Student: The target is the bacterial small ribosomal subunit protein uS15: MVEKKTTNIAEKNNSKKDVKKNDSGSSEFQVTVFTKRIKTLTEHLKINKKDHNTRRGLMRLVGKRKKILSYLKGKSTDRYDSIIKSLGLRR

The starting binder is a nanobody, numbered sequentially along its chain: QVQLQESGGGLVQAGGSLRLSCAKSGRGWRILVAGWFRQAPGKEREFVAAIDLEEVPANYADSVKGRFTILRDKGMNTAYLQMNSLEPEDTAVYYCAAVLKPPGSLRFKIFWGQGTQVTVSS

Structure prediction before any mutation:
Amino acid sequence: MVEKKTTNIAEKNNSKKDVKKNDSGSSEFQVTVFTKRIKTLTEHLKINKKDHNTRRGLMRLVGKRKKILSYLKGKSTDRYDSIIKSLGLRR
Amino acid sequence: QVQLQESGGGLVQAGGSLRLSCAKSGRGWRILVAGWFRQAPGKEREFVAAIDLEEVPANYADSVKGRFTILRDKGMNTAYLQMNSLEPEDTAVYYCAAVLKPPGSLRFKIFWGQGTQVTVSS
Repeated sequence: MVEKKTTNIAEKNNSKKDVKKNDSGSSEFQVTVFTKRIKTLTEHLKINKKDHNTRRGLMRLVGKRKKILSYLKGKSTDRYDSIIKSLGLRR
Repeated sequence: QVQLQESGGGLVQAGGSLRLSCAKSGRGWRILVAGWFRQAPGKEREFVAAIDLEEVPANYADSVKGRFTILRDKGMNTAYLQMNSLEPEDTAVYYCAAVLKPPGSLRFKIFWGQGTQVTVSS
């Protein structure tokens, strides 16, 4: 049961509570996380241009962030604008 | 092995202040993003605040904006939630979440703490 260490609260969210149900700001946290992951992978790929596995992961993360941002924009334009400004994400 | 430990919860009168801490155990892992969430009895967990620990500014839920401040340790091992002007409606179990990157890996992992109770009495 290795999951116990990484699964204290997260296991309660494994079914589908992350983004789809709880919109009281979990979108902001997830966008912040995806943005950090994307930035880190982008910097890695500047040096390791032939790391195709990482490039595929980066594209997947960009897609996931776009979905969450679209959801947030539909839910609240003010929250969307706030997170975009906070993270430095421009059109 | 990495674990997050919340502390600083407790009972406080309305109008009071508390500072929650979220400390990372384990060496060699850096907290890149920290977040705070809370869950009141009978309610779903809700977002409180998040910050990229290398970049400013932070993000806050509207319900706590202006009253709560997420802070960080310069060593990037601890995140804090300064809670001012507390109200009974802030009563909840508060959870920290942290995104960490193991050394030599590009994979990020999200860790959650066990929660700390904050009770605000009138």

How does it sit?

Tutor: It lies mainly along a target helix. The binder's Val33, Phe37, Phe47, Ala50 and Ala97 surround target Phe29. Acidic CDR2 residues pair with target Lys36 and Lys39, while CDR3 reaches along the helix to His44. All structures and binding effects here are computed, and none is measured. Each variant is compared with the reference, the best design so far.

Student: In CDR2, Glu55 forms a salt bridge with target Lys39, and Asn59 touches target Ile83 and hydrogen-bonds to Ser86. Is changing glutamate 55 to tyrosine and asparagine 59 to methionine predicted to strengthen or weaken binding?

Tutor: To weaken it, and no reliable pose emerges. Giving up both a charge pair and a polar amide may be the cost.

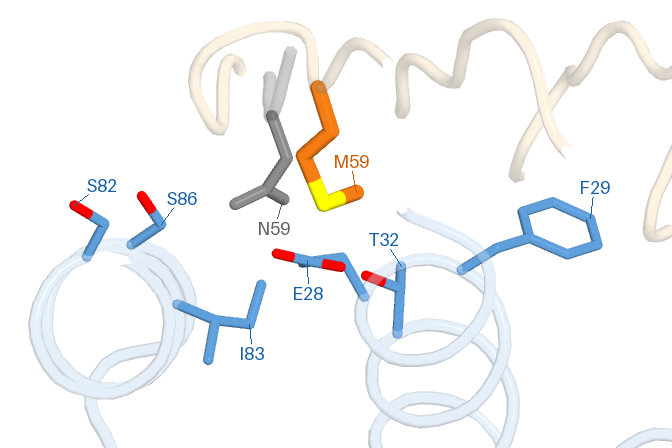
Asparagine 59 to methionine near target Thr32, Ile83 and Ser86, with the old side chain gray, the new one orange and target residues blue. In every panel, a dashed line is a polar contact in that particular model; the text goes by what most predictions agree on, which may be fewer bonds.

Student: Comment on glutamate 55 to aspartate, at that Lys39 bridge, with proline 102 to arginine, where CDR3 makes no lasting contact.

Tutor: The pair favours predicted binding and becomes the reference. Asp55 keeps the bridge, and Arg102 finds no steady partner. The binder shifts: Ala50 meets target Thr32, and Asn59 moves its hydrogen bond from Ser86 to Thr32. The shorter acid may allow better seating, but either substitution could be responsible.

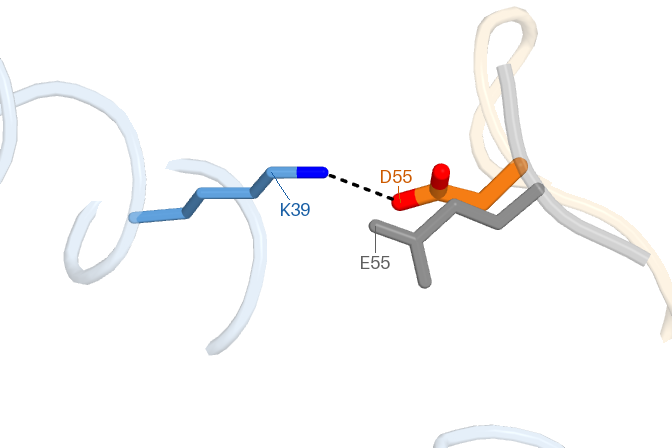
Glutamate 55 to aspartate beside target Lys39.

Student: Gly35 in CDR1 grazes target Phe29, and Leu106 in CDR3 rests on target Leu41 and His44. Do glycine 35 to methionine and leucine 106 to histidine improve predicted recognition?

Tutor: No, it worsens greatly, leaving no dependable pose. Methionine may crowd Phe29, and the more polar histidine may suit Leu41 poorly.

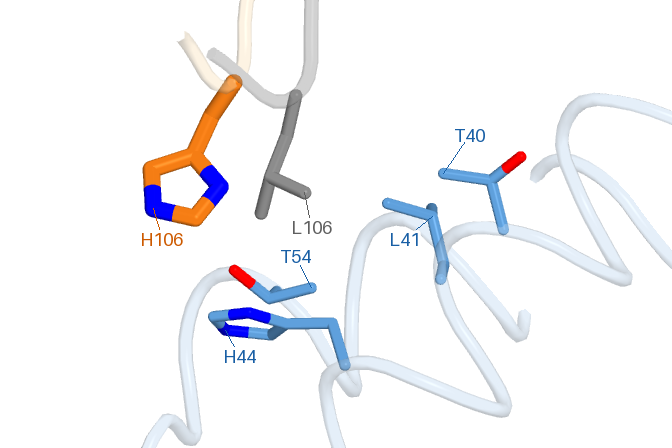
Leucine 106 to histidine, overlaid on the reference pose, near target Leu41 and His44.

Student: Glu54 pairs with target Lys36, while Asn59 contacts target Thr32 and Ile83. What happens with glutamate 54 to tryptophan and asparagine 59 to tyrosine?

Tutor: Predicted binding gets weaker. Trp54 only brushes Lys36. Tyr59 hydrogen-bonds to target Glu28 and lies against Ser82 and Ile83, but the binder moves and loses packing on the helix. The new contacts apparently cannot repay that and the missing salt bridge.

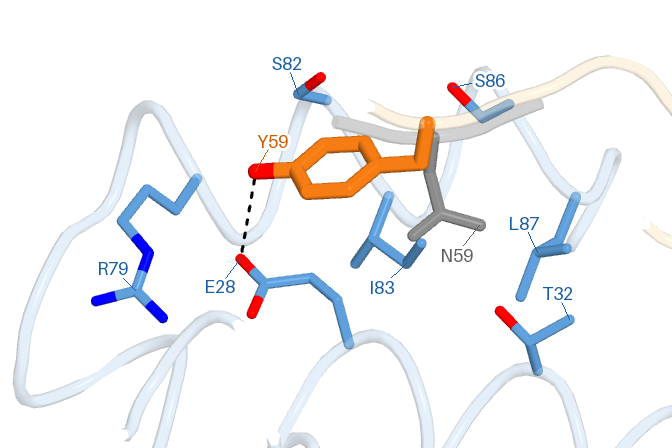
Asparagine 59 to tyrosine among target Glu28, Thr32, Ser82 and Ile83.

Student: Ala97 in CDR3 touches target Phe29, which Gly35 just skims. Should glycine 35 to alanine with alanine 97 to isoleucine strengthen or weaken binding?

Tutor: Neither; predicted binding stays about the same, so the reference stands. Both new residues contact Phe29, as does the binder's Val99, but contacts with target Thr32 and Val33 are lost. The gains and losses seem to cancel.

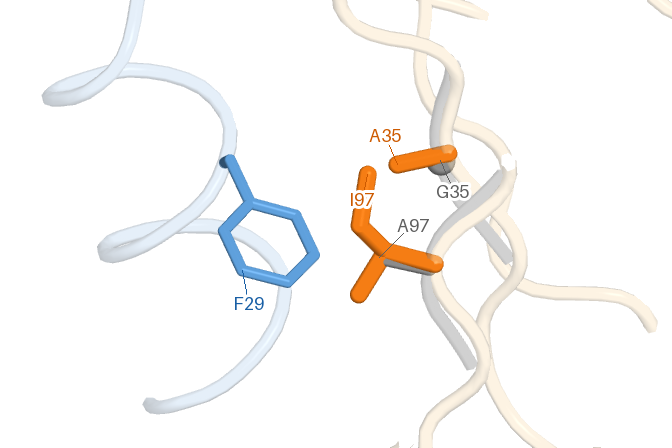
Alanine 97 to isoleucine and glycine 35 to alanine around target Phe29.

Student: Comment on glycine 35 to arginine, beside target Phe29, with proline 57 to serine, where CDR2 leans on target Ser86.

Tutor: That strongly disfavours predicted binding, and the pose is uncertain. A long, charged side chain probably fits badly in the hydrophobic cluster around Phe29, though serine could also loosen the loop.

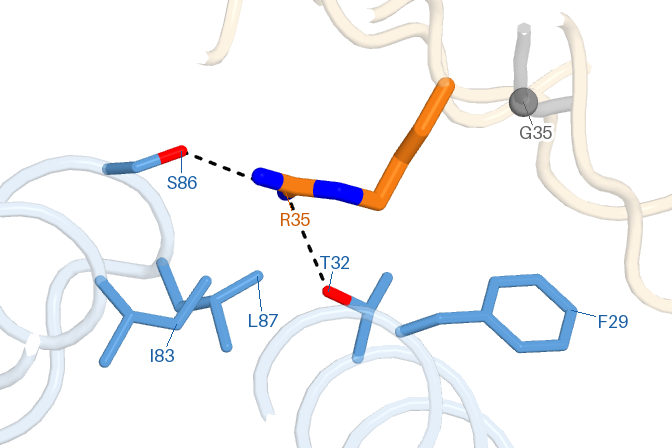
Glycine 35 to arginine near target Phe29, Thr32 and Ile83.

Student: Phe108 in CDR3 covers target Lys36, Arg37 and Thr40. Does phenylalanine 108 to leucine, with glycine 35 to tyrosine next to Phe29, improve recognition?

Tutor: No, predicted recognition is far worse, with no trustworthy placement. Tyrosine may be too bulky at 35, while leucine lacks the flat ring that can lie across lysine and arginine side chains.

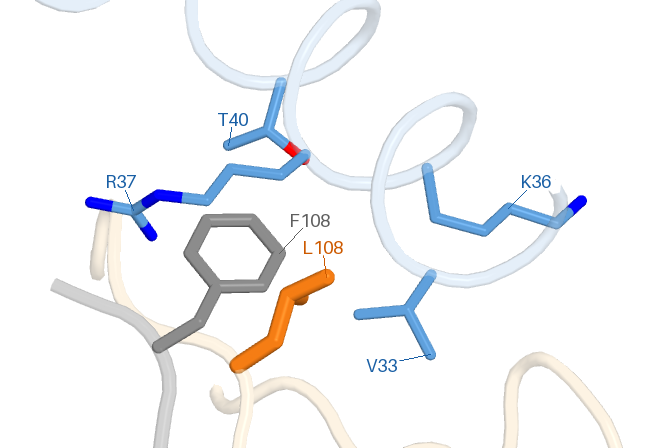
Phenylalanine 108 to leucine near target Lys36, Arg37 and Thr40.

Student: What if we go with leucine 106 to arginine and phenylalanine 108 to tyrosine, whose old side chains span the target helix from Lys36 to His44?

Tutor: Binding is predicted to get much weaker, and the binder has no clear position. Arginine brings positive charge to an already basic helix, and tyrosine's hydroxyl may be awkward to bury. Their effects cannot be separated.

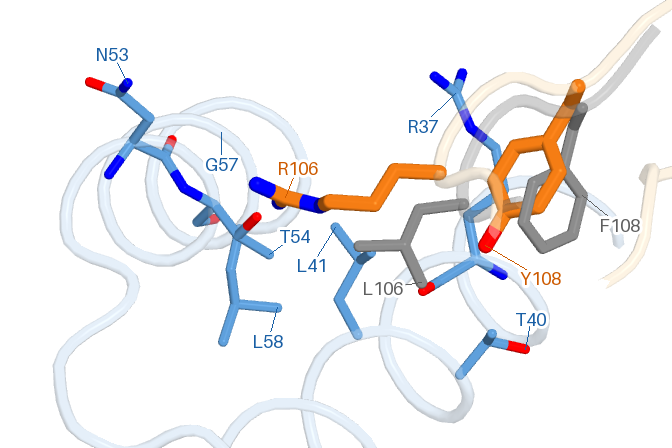
Phenylalanine 108 to tyrosine and leucine 106 to arginine, overlaid on the reference pose, near target Arg37, Thr40 and Leu41.

Student: Leu32 in CDR1 lies against target Lys36. Is leucine 32 to histidine, with leucine 106 to arginine at the Leu41 and His44 contact, predicted to strengthen or weaken binding?

Tutor: To weaken it severely, again without a reliable pose. Arginine at 106 recurs, which makes it the suspect, although Leu32's hydrophobic contact may matter too.

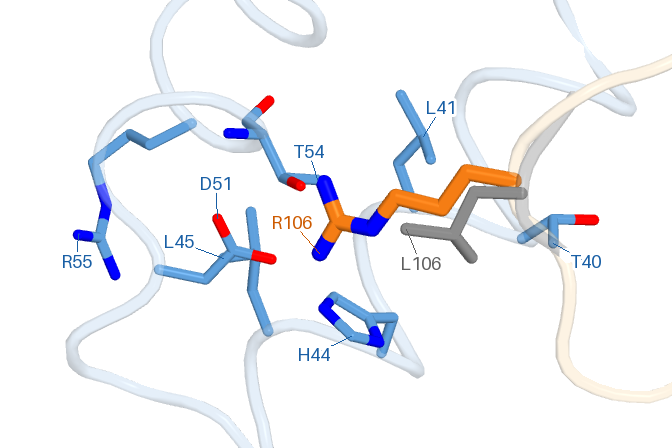
Leucine 106 to arginine, overlaid on the reference pose, near target Leu41, His44 and Thr54.

Student: Comment on lysine 101 to glycine, where CDR3 lightly touches target Thr40, with leucine 106 to isoleucine, over Leu41 and His44.

Tutor: The pair neither favours nor disfavours predicted binding, and is not kept. Gly101 has no steady contact, while Ile106 holds both old partners and adds Thr40. The binder shifts, shedding contacts with target Thr32 and Val33. Position 106 seems to accept another branched hydrophobic residue.

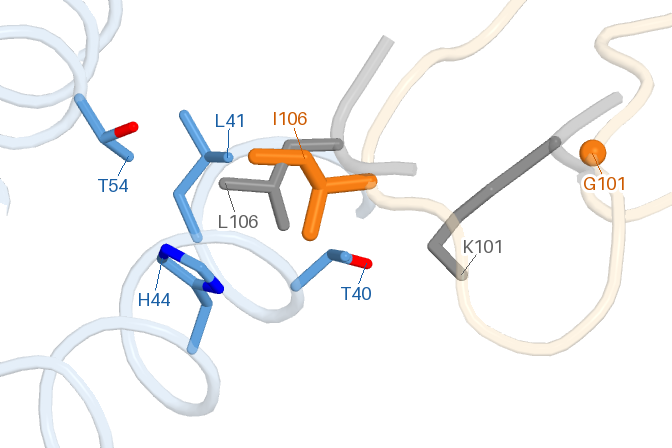
Leucine 106 to isoleucine and lysine 101 to glycine near target Thr40, Leu41 and His44.

Student: Asp52 in CDR2 packs against target Lys36 and forms a salt bridge with it. Does aspartate 52 to proline, with glycine 35 to leucine by Phe29, improve recognition?

Tutor: No, predicted recognition worsens sharply, and no convincing pose remains. Proline removes the charge and could distort the backbone, while leucine may overfill the space at 35.

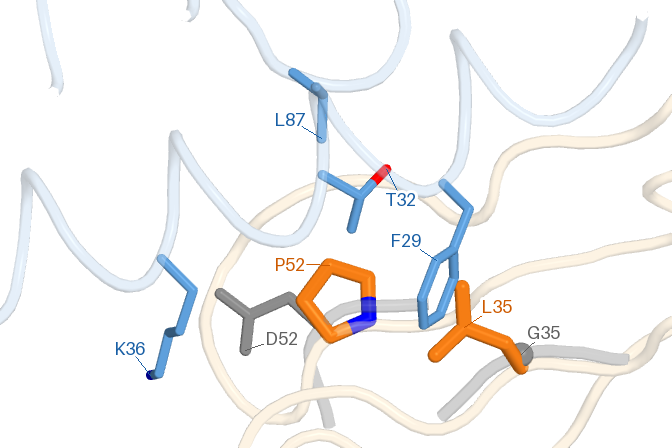
Aspartate 52 to proline and glycine 35 to leucine, overlaid on the reference pose, near target Phe29 and Lys36.

Student: In CDR2, Leu53 has no regular target partner and Pro57 rests on target Ser86. What happens with leucine 53 to methionine and proline 57 to lysine?

Tutor: Predicted binding improves, and this becomes the reference. Met53 also lacks a partner, and Lys57 only grazes target Ser86 and Leu87. The pose shifts, with Glu54 now packing against target Lys36. The loop may settle better without proline, but the new residues' contacts don't explain the gain.

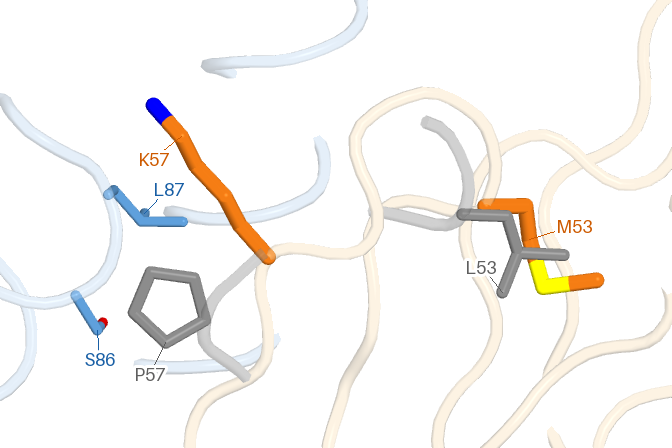
Proline 57 to lysine and leucine 53 to methionine, with target Ser86 and Leu87.

Student: Gly35 and CDR2's Ala58 make only slight contact, with target Phe29 and Ser86 respectively. Should glycine 35 to glutamine and alanine 58 to proline strengthen or weaken binding?

Tutor: They are predicted to weaken it greatly. Gln35 packs against Phe29 and hydrogen-bonds to its backbone, while Pro58 stays peripheral. However, the binder moves, and framework Phe47 loses its backbone hydrogen bond to target Ser24. Glutamine may gain its contacts by displacing the surrounding interface.

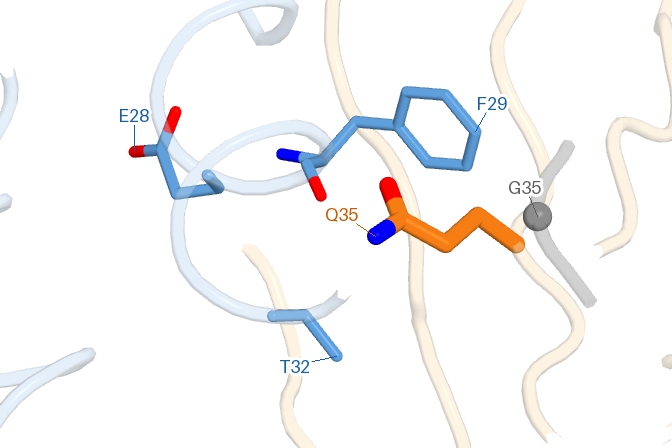
Glycine 35 to glutamine near target Glu28, Phe29 and Thr32.

Student: The binder's Val33 sits on target Thr32, Val33 and Lys36, and Asp55 now only brushes target Lys39. Comment on valine 33 to methionine with aspartate 55 to tyrosine.

Tutor: They strongly disfavour predicted binding. Met33 adds target Phe29 and Tyr55 hydrogen-bonds to Lys39, yet the binder's Phe37, Phe47 and Ala50 each lose packing. Methionine may be too long here. Both variants with Tyr55 also fare badly, suggesting that an acid suits this spot better.

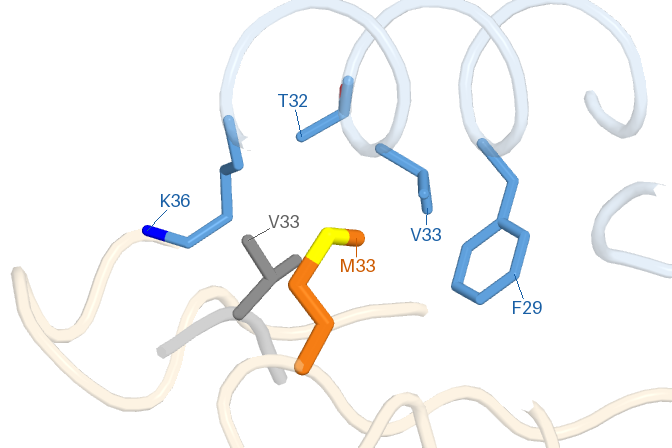
Valine 33 to methionine against target Phe29, Thr32, Val33 and Lys36.

Student: Asp52 bridges to target Lys36, and Val99 in CDR3 touches target Val33. Do aspartate 52 to glutamate and valine 99 to leucine improve recognition?

Tutor: Yes, predicted recognition improves, giving a new reference. Glu52 keeps the bridge, and Leu99 extends to target Arg37. Leu106 gains target Thr54 and Phe108 gains Leu41, though Ala50 and Glu54 lose some packing. Slightly longer side chains of the same chemistry may seat CDR3 better, but neither earns the credit alone.

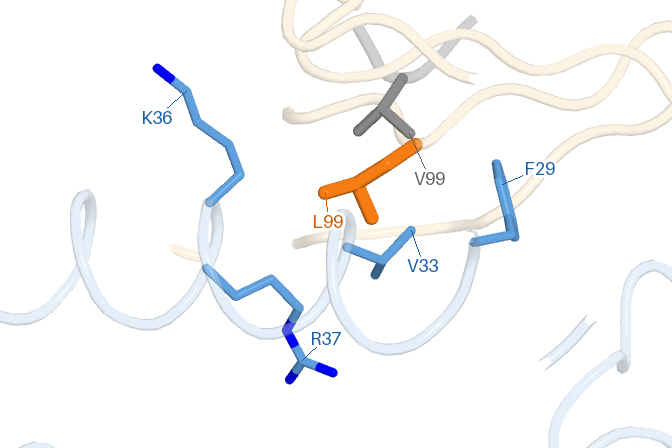
Valine 99 to leucine near target Val33, Lys36 and Arg37.

Student: What happens with leucine 32 to arginine, where the binder meets target Lys36, and glycine 35 to asparagine, at the edge of target Phe29?

Tutor: Predicted binding gets much weaker. Arg32 still touches Lys36 but puts like charges together. Asn35 presses on Phe29, the binder shifts, and Phe47 loses its hold on both Phe29 and Ser24. Repulsion and crowding probably both contribute.

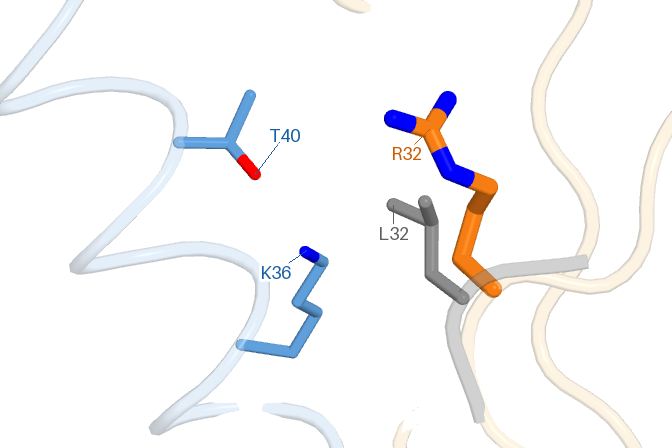
Leucine 32 to arginine near target Lys36 and Thr40.

Student: In CDR3, Phe108 now covers target Arg37, Thr40 and Leu41, and Ile110 skims target Phe29 and Val33. Is phenylalanine 108 to isoleucine with isoleucine 110 to tryptophan predicted to strengthen or weaken binding?

Tutor: To weaken it greatly, with no credible pose. Isoleucine may cover too little of the helix, and tryptophan may not fit beside Phe29.

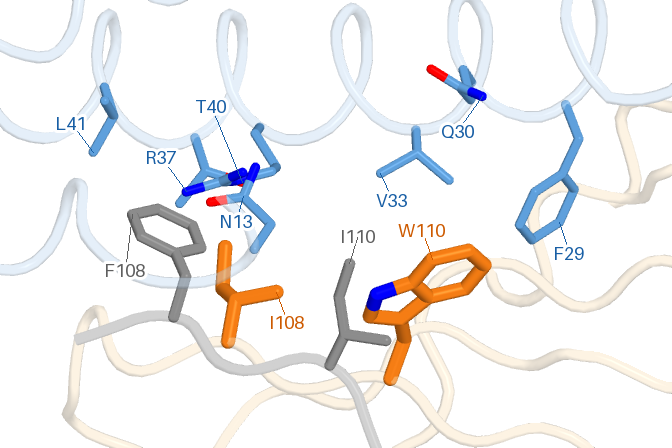
Phenylalanine 108 to isoleucine and isoleucine 110 to tryptophan near target Phe29, Val33, Arg37 and Thr40.

Student: Which design comes out best overall?

Tutor: The one carrying Glu52, Met53, Asp55, Lys57, Leu99 and Arg102. Its interface is confidently modelled, and its predicted binding is far better than the starting design's. Its sequence is: QVQLQESGGGLVQAGGSLRLSCAKSGRGWRILVAGWFRQAPGKEREFVAAIEMEDVKANYADSVKGRFTILRDKGMNTAYLQMNSLEPEDTAVYYCAALLKRPGSLRFKIFWGQGTQVTVSS

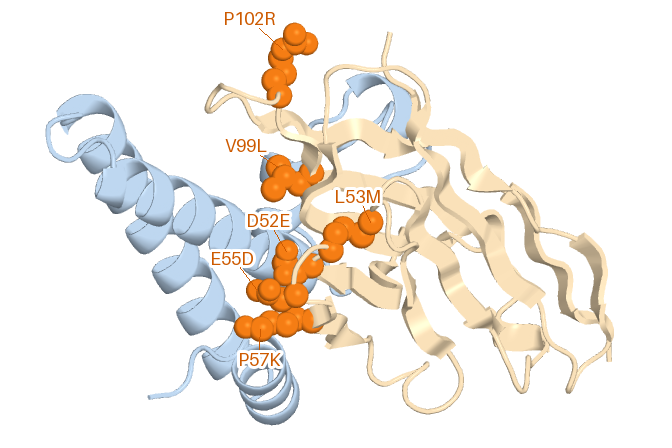
The whole final complex, with the target pale blue, the binder pale orange and side chains that differ from the start as orange spheres.

Student: What does this target want from a binder?

Tutor: The predictions favour a close hydrophobic fit around target Phe29 and Val33, supplied by the binder's Val33, Phe37, Phe47, Ala97 and Leu99, with Phe47's backbone bonded to target Ser24. Position 35 appears to need glycine or alanine, since every variant with something larger fares far worse.

They favour acids at binder positions 52, 54 and 55, facing target Lys36 and Lys39, with leucine at 32 and asparagine at 59. Along the helix from Arg37 to His44, they favour phenylalanine at 108 and leucine or isoleucine at 106.

They disfavour positive charge at 32 or 106, aromatic replacements for the acids, and added bulk that gains a contact while unseating its neighbours. Because the substitutions come in pairs, each single-position preference remains an inference.